The target is a bacteriophage Mu GpT domain-containing protein from a marine sediment metagenome.

Target sequence: MAYTQFTRAQVRTLAYERLDNNTKLWRTDEVNRLINEALRTFNALTGYWKVRVGPIATVADQVFYPLPGTMTNPMVAQWNGKSLNFASLFSMDYSRRAWQSETTTSGGEVPDEPKIWIPVGLTQFAIWPADAVAANSLLFDGVATTPVMSDDGDFIDIGSDELQSILDYVQHLAAFKEGGQEHENTGLLFKNFLKAAAERNGLLLANNAFRAWMGLDKRERQVPQRKREGVGAR

Starting nanobody, numbered sequentially along the chain: QVQLQESGGGLVQPGGSLRLSCIASGRNFNRYSMGWFRQVPGKERTFVSGIDWYFGDTYYVNSVKGRFTISRDRAKNTVYLQMNSLKPEDTAVYYCAAYEPFSTADYWGQGTQVTVSS

Backbone model:
């Protein structure tokens, strides 16, 4: 099957076909919840759904900005197309106590452009130094919150191979209601789902351009070998 | 593989309104950010407004905030830019764009001219 959008109703129909169309044993709302649980588990294992937040316009001298709830794990931040370095709130407070009052016009050893971004709890981020010139561009890429199919017309952005793996897991989860033996009998479906998730993860982490941009490879060649390390350990 | 077609540009007097449309074809757009950029001859394209296709969060450059409204119709694969209180400074070619997170590849439409003059 070529890449296509699938509605919740379509996914549920496919799920019921694997469950012998037994709508008495599995109610519609239960199957809908199993679909969303399978999507949530797949996203947790793979970071499959990603989002770009922004551009967000900077405000003069503003330090803290809200992070939209649609992003659960920001990974890359840019200011006017230039990458910002990550720092923790603790690291910033420990190393530079006055950082919250510093702006791009402070002078001295304070940079004239933002250089660092700092996640603050789950709902905010900060930049350092604060941008003294408003309306510059902040851009974040990261893992999105998992799509929730709330209505029968909601679409899922997933390829047909990944859909089959999602349906395998839905069937495995549904088998629990038939009893522990049937749940165990569907163990191959769970293994298929885990294999598909592992293959998706491997493709992302094997991207040499991505790893080079993130600097993930530069230190491994310098570490003394104490035991064998796999490609994925980089 | 993503193709974008803009429409709705034209000549309008200061204070007037226009609505730009961008029809997308090709792939499922749940993973895209979509938006509008504008370009004055001899200058770089600049960001105007953006929307996350699936979640619907909206973003605006400060100079258009409160005057422009971006929206989408997911059933029609269409993004709209409602431009109110237009100023001569808004005169430009407006481009629709789409991109996936972490991608270095962007998709652009052909552009539509917006001219604001007396």
């Amino acid at each position: 099957m070529a890449y296509t959008q699938f509605t919740r109703a379509q996914v549920r129909t496919l799920a019921y076909e694997r469950l012998d169309n037994n709508t008495k044993l599995w109610r519609t709302d239960e199957v809908n919840r199993l679909i969303n649980e399978a999507l949530r588990t797949f996203n947790a294992l793979t970071g499959y759904w990603k989002v770009r937040v922004g551009p967000i316009a900077t405000v003069a001298d503003q330090v803290f900005y809200p992070l939209p709830g649609t992003m659960t794990n920001p990974m890359v931040a840019q200011w006017n197309g230039k990458s910002l370095n990550f720092a923790s709130l603790f690291s910033m407070d420990y190393s530079r106590r006055a950082w919250q009052s510093e702006t791009t016009t402070s002078g001295g050893e304070v940079p004239d452009e933002p250089k660092i971004w700092i996640p603050v709890g789950l709902t905010q981020f900060a930049i350092w130094p604060a941008d003294a010139v408003a309306a510059n561009s902040l851009l974040f890429d990261g893992v999105a919150t998992t799509p929730v199919m709330s209505d029968d017309g909601d679409f899922i952005d997933i390829g047909s191979d990944e859909l089959q793996s999602i349906l395998d897991y839905v069937q495995h989860l549904a088998a629990f209601k038939e009893g522990g033996q049937e749940h165990e009998n569907t163990g191959l479906l769970f293994k298929n789902f885990l294999k598909a998730a592992a293959e998706r993860n491997g493709l992302l982490l094997a991207n040499n351009a991505f790893r080079a941009w993130m600097g993930l490879d530069k230190r491994e060649r310098q570490v003394p070998q104490r035991k064998r390390e796999g490609v994925g350990a980089r | 593989q993503v193709q974008l077609q803009e429409s709705g540009g034209g000549l309008v007097q200061p204070g007037g309104s226009l609505r730009l449309s961008c029809i997308a074809s090709g792939r499922n757009f749940n993973r895209y950010s979509m938006g509008w950029f504008r370009q004055v001859p001899g200058k770089e394209r600049t960001f105007v407004s953006g929307i996350d296709w699936y979640f619907g969060d909206t973003y605006y450059v400060n100079s258009v905030k409160g005057r422009f409204t971006i929206s989408r119709d997911r059933a029609k694969n269409t993004v709209y830019l409602q431009m109110n209180s237009l100023k001569p400074e808004d005169t430009a070619v407006y481009y629709c764009a789409a991109y996936e997170p972490f991608s270095t590849a962007d998709y652009w439409g052909q552009g539509t001219q917006v001219t604001v003059s007396s």

All structures and outcomes here are computational predictions, untested by experiment.

## Variant 1: Y59→N

Y59, in the nanobody's CDR2 loop, rests on target residues V53, G54 and P55. With asparagine there, predicted binding is weaker, and the starting design remains the parent. No reliable binding pose emerges, perhaps because a small polar side chain cannot cover the patch as the ring does.

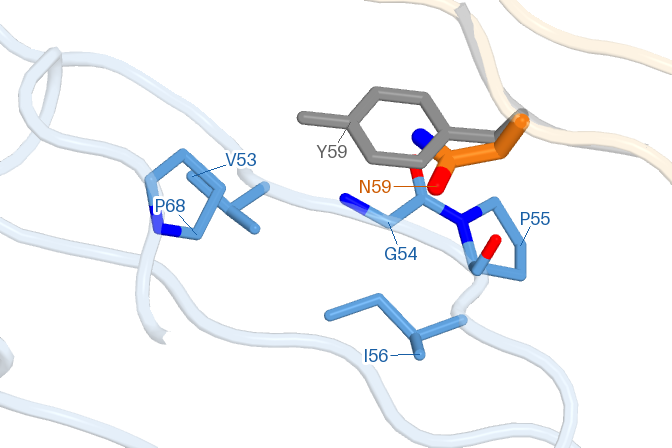
Y59→N overlaid on the parent's pose, with the old side chain in gray, the new one in orange and target residues, including V53, G54 and P55, in blue. Dashes in these pictures mark polar contacts in a single prediction; the text follows the consensus of the predictions, so the two can differ.

## Variant 2: N28→T

In CDR1, N28 lies against the target's Y3 and D157. Threonine is predicted to improve binding, and this variant becomes the parent. T28 keeps both partners, while the nanobody's R31 stops packing against D157, so the contacts do not explain the gain.

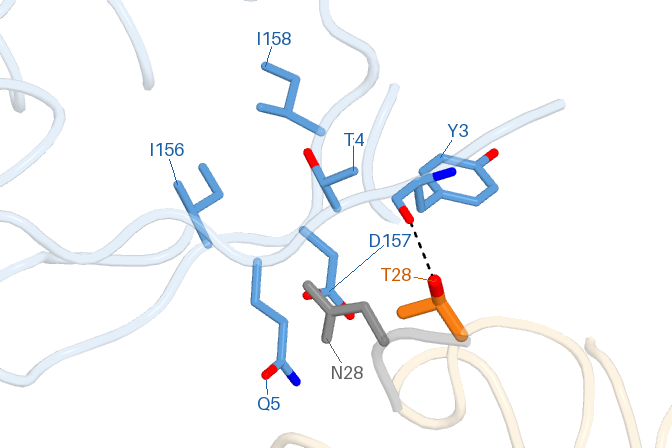
N28→T near target Y3, Q5 and D157.

## Variant 3: T28→I

The new threonine, touching target Y3 and D157, now becomes isoleucine. Predicted binding is much weaker, so T28 stays. The variant has no dependable pose; a larger, purely hydrophobic side chain may be a poor neighbor for the charged D157.

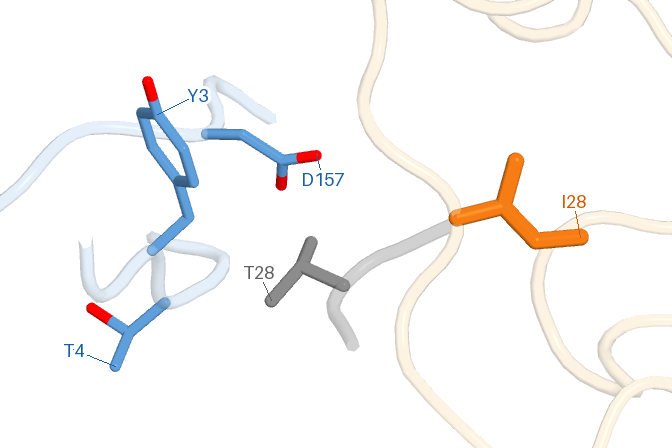
T28→I overlaid on the parent's pose, beside target Y3, T4 and D157.

## Variant 4: W53→H + Y54→L + Y59→W

Three CDR2 residues change: W53 has no consistent partner, Y54 touches target P147, and Y59 covers target V53 and G54. The combination outperforms the parent by a wide margin in silico, and all three mutations carry forward.

H53 hydrogen-bonds to the backbone of target K50, L54 meets target W49, and W59 still covers V53 and G54. In CDR1, N30 loses its contact with target D157, and R31 its hydrogen bond to target Y3. The new backbone bond and better hydrophobic packing plausibly outweigh those losses, though no single mutation can take the credit.

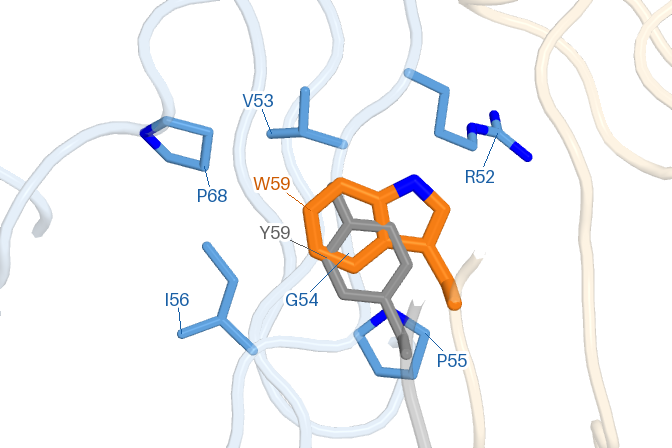
Y59→W with target residues including V53, G54, P55 and P68.

## Variant 5: E100→L

E100, in CDR3, only grazes the target's R52. Predicted binding is stronger with leucine, which joins the parent. L100 is just as marginal a contact for R52, leaving no clear explanation at the interface.

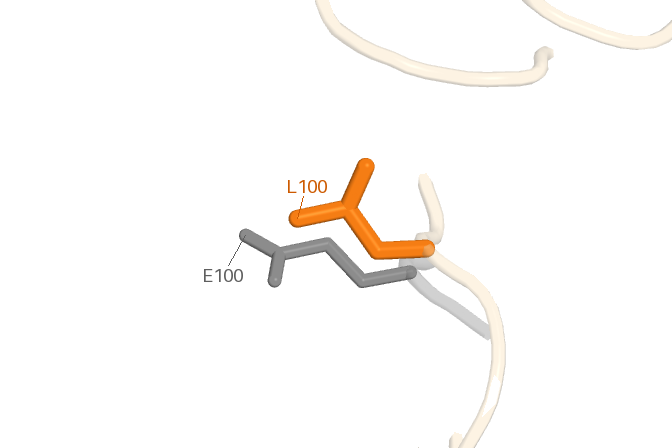
E100→L, with no target residue close enough to be drawn.

## Variant 6: F55→T

CDR2's F55 nestles among target V51, T70, A144, T145 and P147. Swapping it for threonine is predicted to impair binding severely, and the parent keeps F55. The variant cannot be placed with confidence. Threonine is probably too short to span the largely nonpolar surface under the ring.

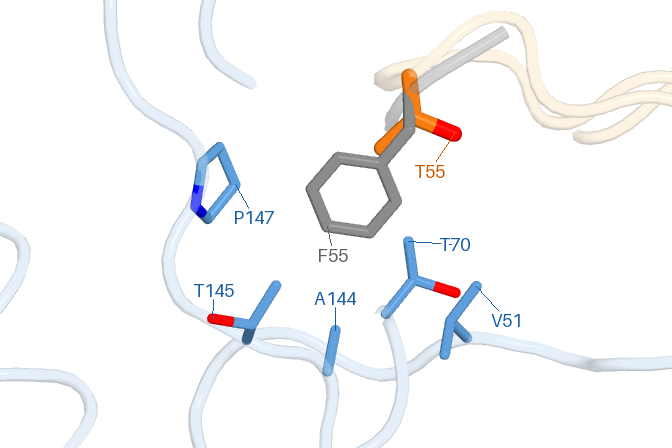
F55→T overlaid on the parent's pose, among target V51, T70, A144, T145 and P147.

## Variant 7: R27→H

R27, in CDR1, brushes the target's Q5. Histidine leaves predicted binding about the same and is not adopted. H27 finds no lasting partner, which suggests that the arginine's light contact contributes little.

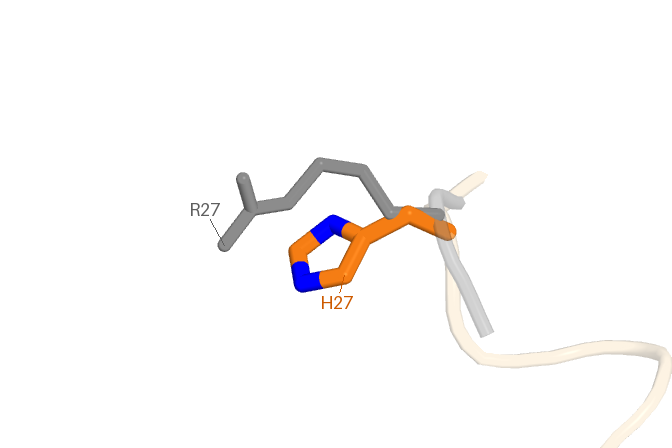
R27→H, with no target residue near enough to show.

## Variant 8: L54→V + Y99→H + F102→L

In the parent, L54 touches target W49 and P147, and CDR3's Y99 skims target R52. Nearby, F102 presses against target K50, M75, V76, D141 and G142, with a hydrogen bond from its backbone to D141. The triple mutant falls far short in silico and is dropped. No convincing pose forms. Shrinking two packing side chains is a likely cause, but the three effects cannot be separated.

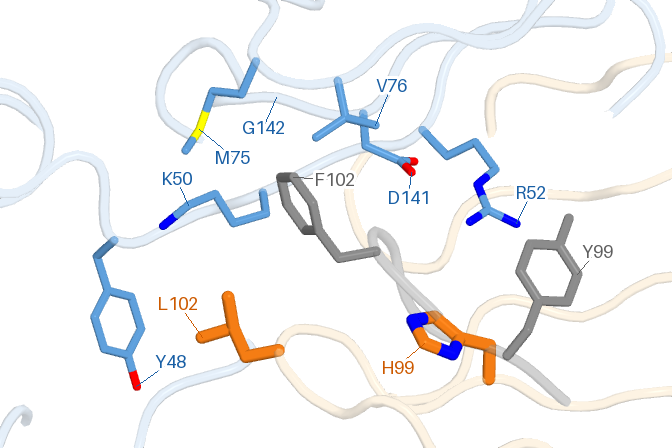
F102→L and Y99→H overlaid on the parent's pose, near target K50, R52, M75, V76 and D141.

## Variant 9: R27→Y + T28→S + Y99→T

T28 leans on target Y3, while R27 and Y99 make only glancing contact with target Q5 and R52, respectively. Together the mutations weaken predicted binding, and the parent stands.

Neither Y27 nor S28 holds a steady contact, T99 remains at the fringe of R52, and the nanobody's P101 loses its packing against target D141. Removing threonine's methyl group at position 28 may account for part of the loss.

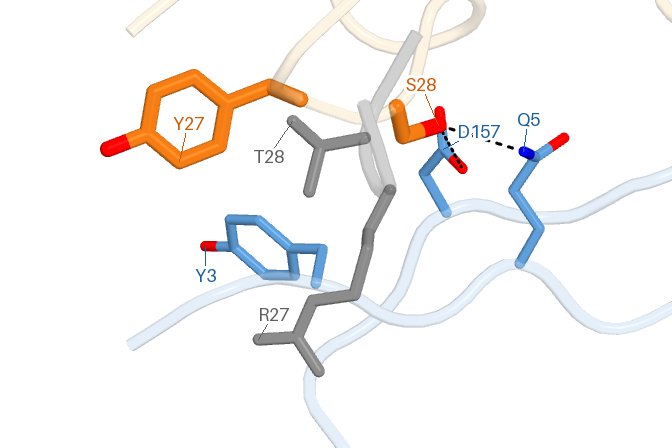
T28→S and R27→Y with target Y3, Q5 and D157.

## Variant 10: H53→Y + Y99→R + L100→N

H53 supplies the hydrogen bond to target K50's backbone, while Y99 and L100 both sit at the edge of target R52. Predicted binding drops sharply, so none of these mutations is kept. The pose is uncertain, but losing histidine's bond and putting a positive charge near R52 could both contribute.

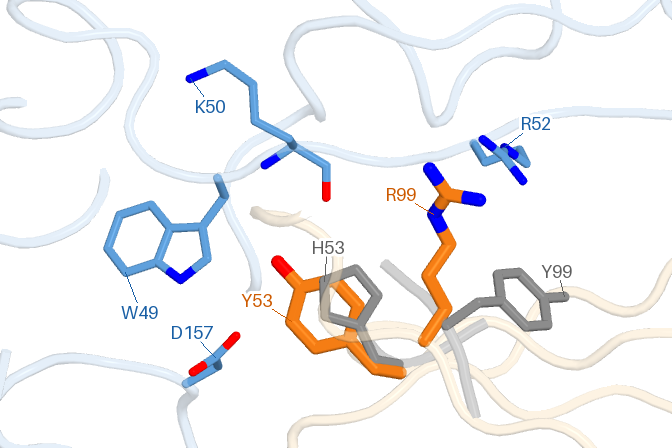
H53→Y and Y99→R overlaid on the parent's pose, near target W49, K50 and R52.

## Variant 11: F55→L + F102→W + S103→A

F55 occupies the target patch around V51 and A144, F102 occupies the one around M75 and V76, and S103 hydrogen-bonds through its backbone to target R52. This variant badly underperforms in silico and is discarded. It yields no trustworthy pose. Both phenylalanine sites may be sensitive to shape, with leucine too small or tryptophan too bulky, although neither is tested alone.

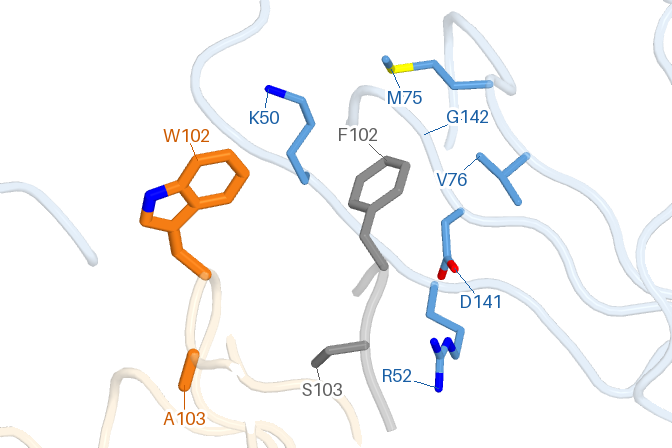
F102→W and S103→A overlaid on the parent's pose, near target R52, M75, V76 and D141.

## Variant 12: L54→Y + D57→H + W59→Q

Within CDR2, L54 contacts target W49 and P147, D57 just reaches target T70, and W59 lies across target V53, G54 and P68. The combination is predicted to impair binding greatly, leaving the parent in place.

The nanobody shifts: Y54 meets W49, H57 rests on T70, and Q59 hydrogen-bonds to the backbone of G54. Meanwhile H53 loses its bond to target K50, and F55 pulls away from target V51 and T70. The new contacts apparently cannot make up for disturbing the rest of the loop.

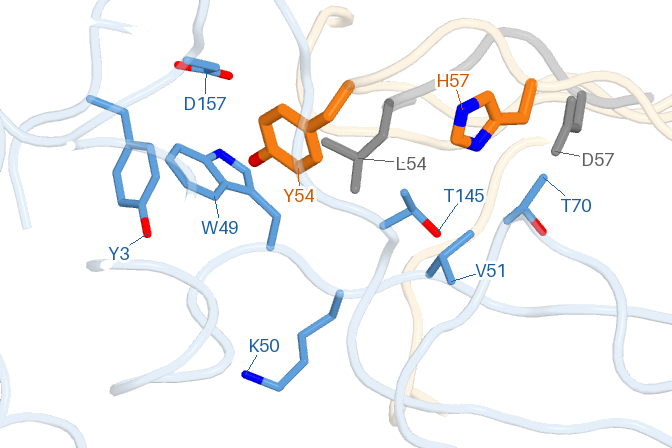
L54→Y and D57→H with target residues including W49, K50, V51 and T70.

## Variant 13: W59→K

Here W59 changes alone, at its site on target V53, G54 and P68. Lysine makes predicted binding much weaker and is rejected. As with asparagine earlier, no reliable pose appears, suggesting that this uncharged patch prefers a broad aromatic face to a polar or charged side chain.

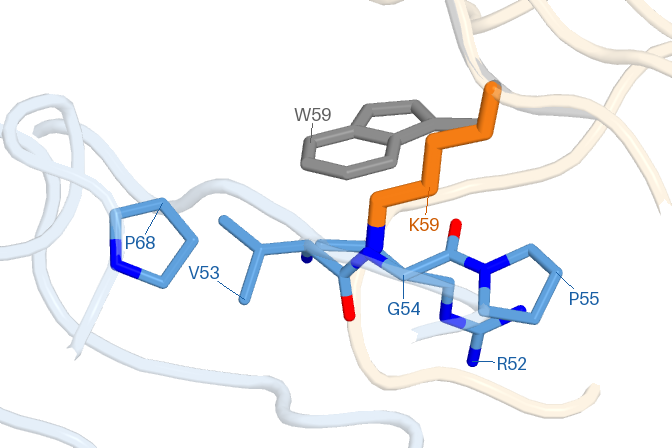
W59→K overlaid on the parent's pose, beside target R52, V53, G54 and P68.

## Variant 14: Y99→F

This mutation removes the hydroxyl from Y99, which scarcely touches target R52. The variant underperforms the parent in silico, so tyrosine stays. F99 makes the same faint contact, and the interface does not reveal why the hydroxyl matters.

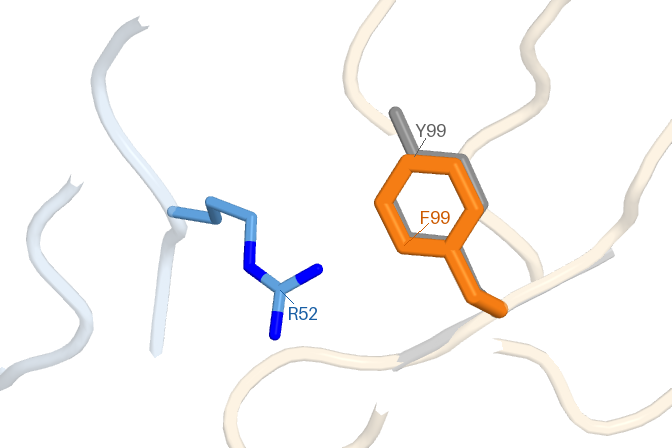
Y99→F beside target R52.

## Variant 15: F102→V

F102 sits against target K50, M75, V76, D141 and G142. Predicted binding is far weaker with valine, and the parent is unchanged. V102 keeps the backbone hydrogen bond to D141 and still touches K50, M75 and D141, but no longer reaches V76 or G142. The ring's value therefore seems to lie in filling the whole site.

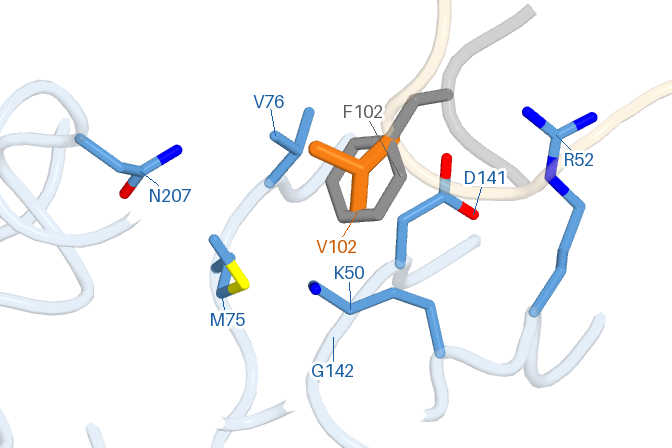
F102→V among target K50, M75, V76, D141 and G142.

## Variant 16: R31→S + W59→Y + Y99→A

R31 rests on target Y3, W59 spans target V53, G54 and P68, and Y99 grazes target R52. The result is a large loss in predicted binding, and the variant is set aside.

S31 and A99 keep their predecessors' contacts, but Y59 misses P68, and the nanobody's P101 comes away from target D141. A salt bridge appears between nanobody R74 and target D157, though it seems not to compensate for the reduced packing.

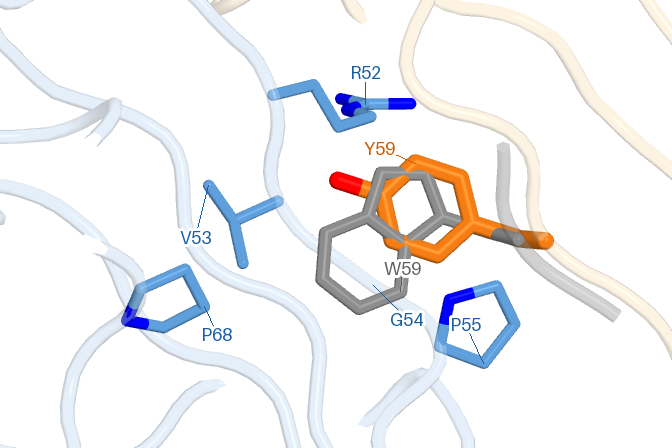
W59→Y with target residues including V53, G54 and P68.

## Variant 17: T28→S + H53→N + P101→Y

T28 touches target Y3, H53 bonds to the backbone of target K50, and CDR3's P101 fits against target K50, V51, R52 and D141. These mutations are predicted to impair binding heavily and are not retained. No pose can be assigned confidently. Replacing a compact, rigid proline with tyrosine may crowd the site or reshape CDR3, but the other mutations could also be responsible.

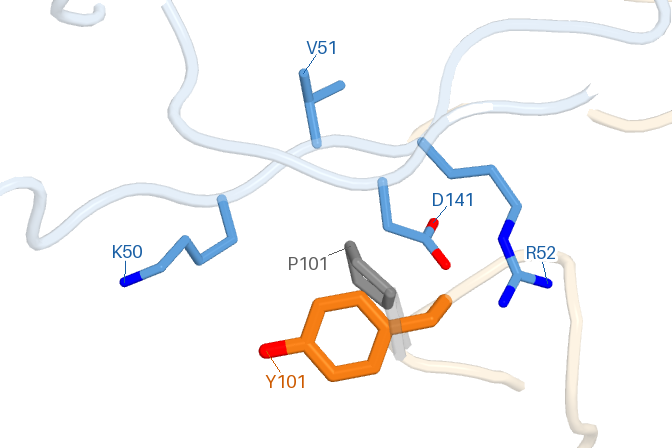
P101→Y overlaid on the parent's pose, against target K50, V51, R52 and D141.

## What this target wants

The best design carries N28→T + W53→H + Y54→L + Y59→W + E100→L. It has a confidently modelled interface and much stronger predicted binding than the starting nanobody.

Final sequence: QVQLQESGGGLVQPGGSLRLSCIASGRTFNRYSMGWFRQVPGKERTFVSGIDHLFGDTWYVNSVKGRFTISRDRAKNTVYLQMNSLKPEDTAVYYCAAYLPFSTADYWGQGTQVTVSS

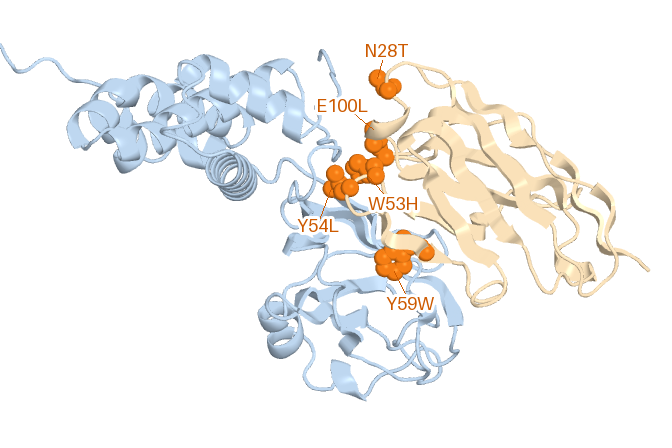
The final complex, with the target in pale blue, the nanobody in pale orange and side chains that differ from the start as orange spheres.

The predictions favor three aromatic anchors on the binder: F55 against target V51, T70, A144, T145 and P147; W59 across target V53, G54 and P68; and F102 in the site around target M75, V76 and G142. At each, a single nonaromatic replacement sharply weakens predicted binding.

Between these anchors, the favored design follows the target from W49 to R52. It packs hydrophobic L54 and compact P101 along that stretch and adds hydrogen bonds from H53 and the backbone of S103, although the evidence for these four positions comes only from combined mutations. At the periphery, the predictions prefer a small polar threonine at binder position 28, tyrosine over phenylalanine at 99, and leucine over glutamate at 100, while position 27 tolerates histidine.

The predictions argue against shrinking the anchors, making them polar or charged, placing isoleucine at position 28, or gaining a new hydrogen bond or salt bridge at the expense of existing packing.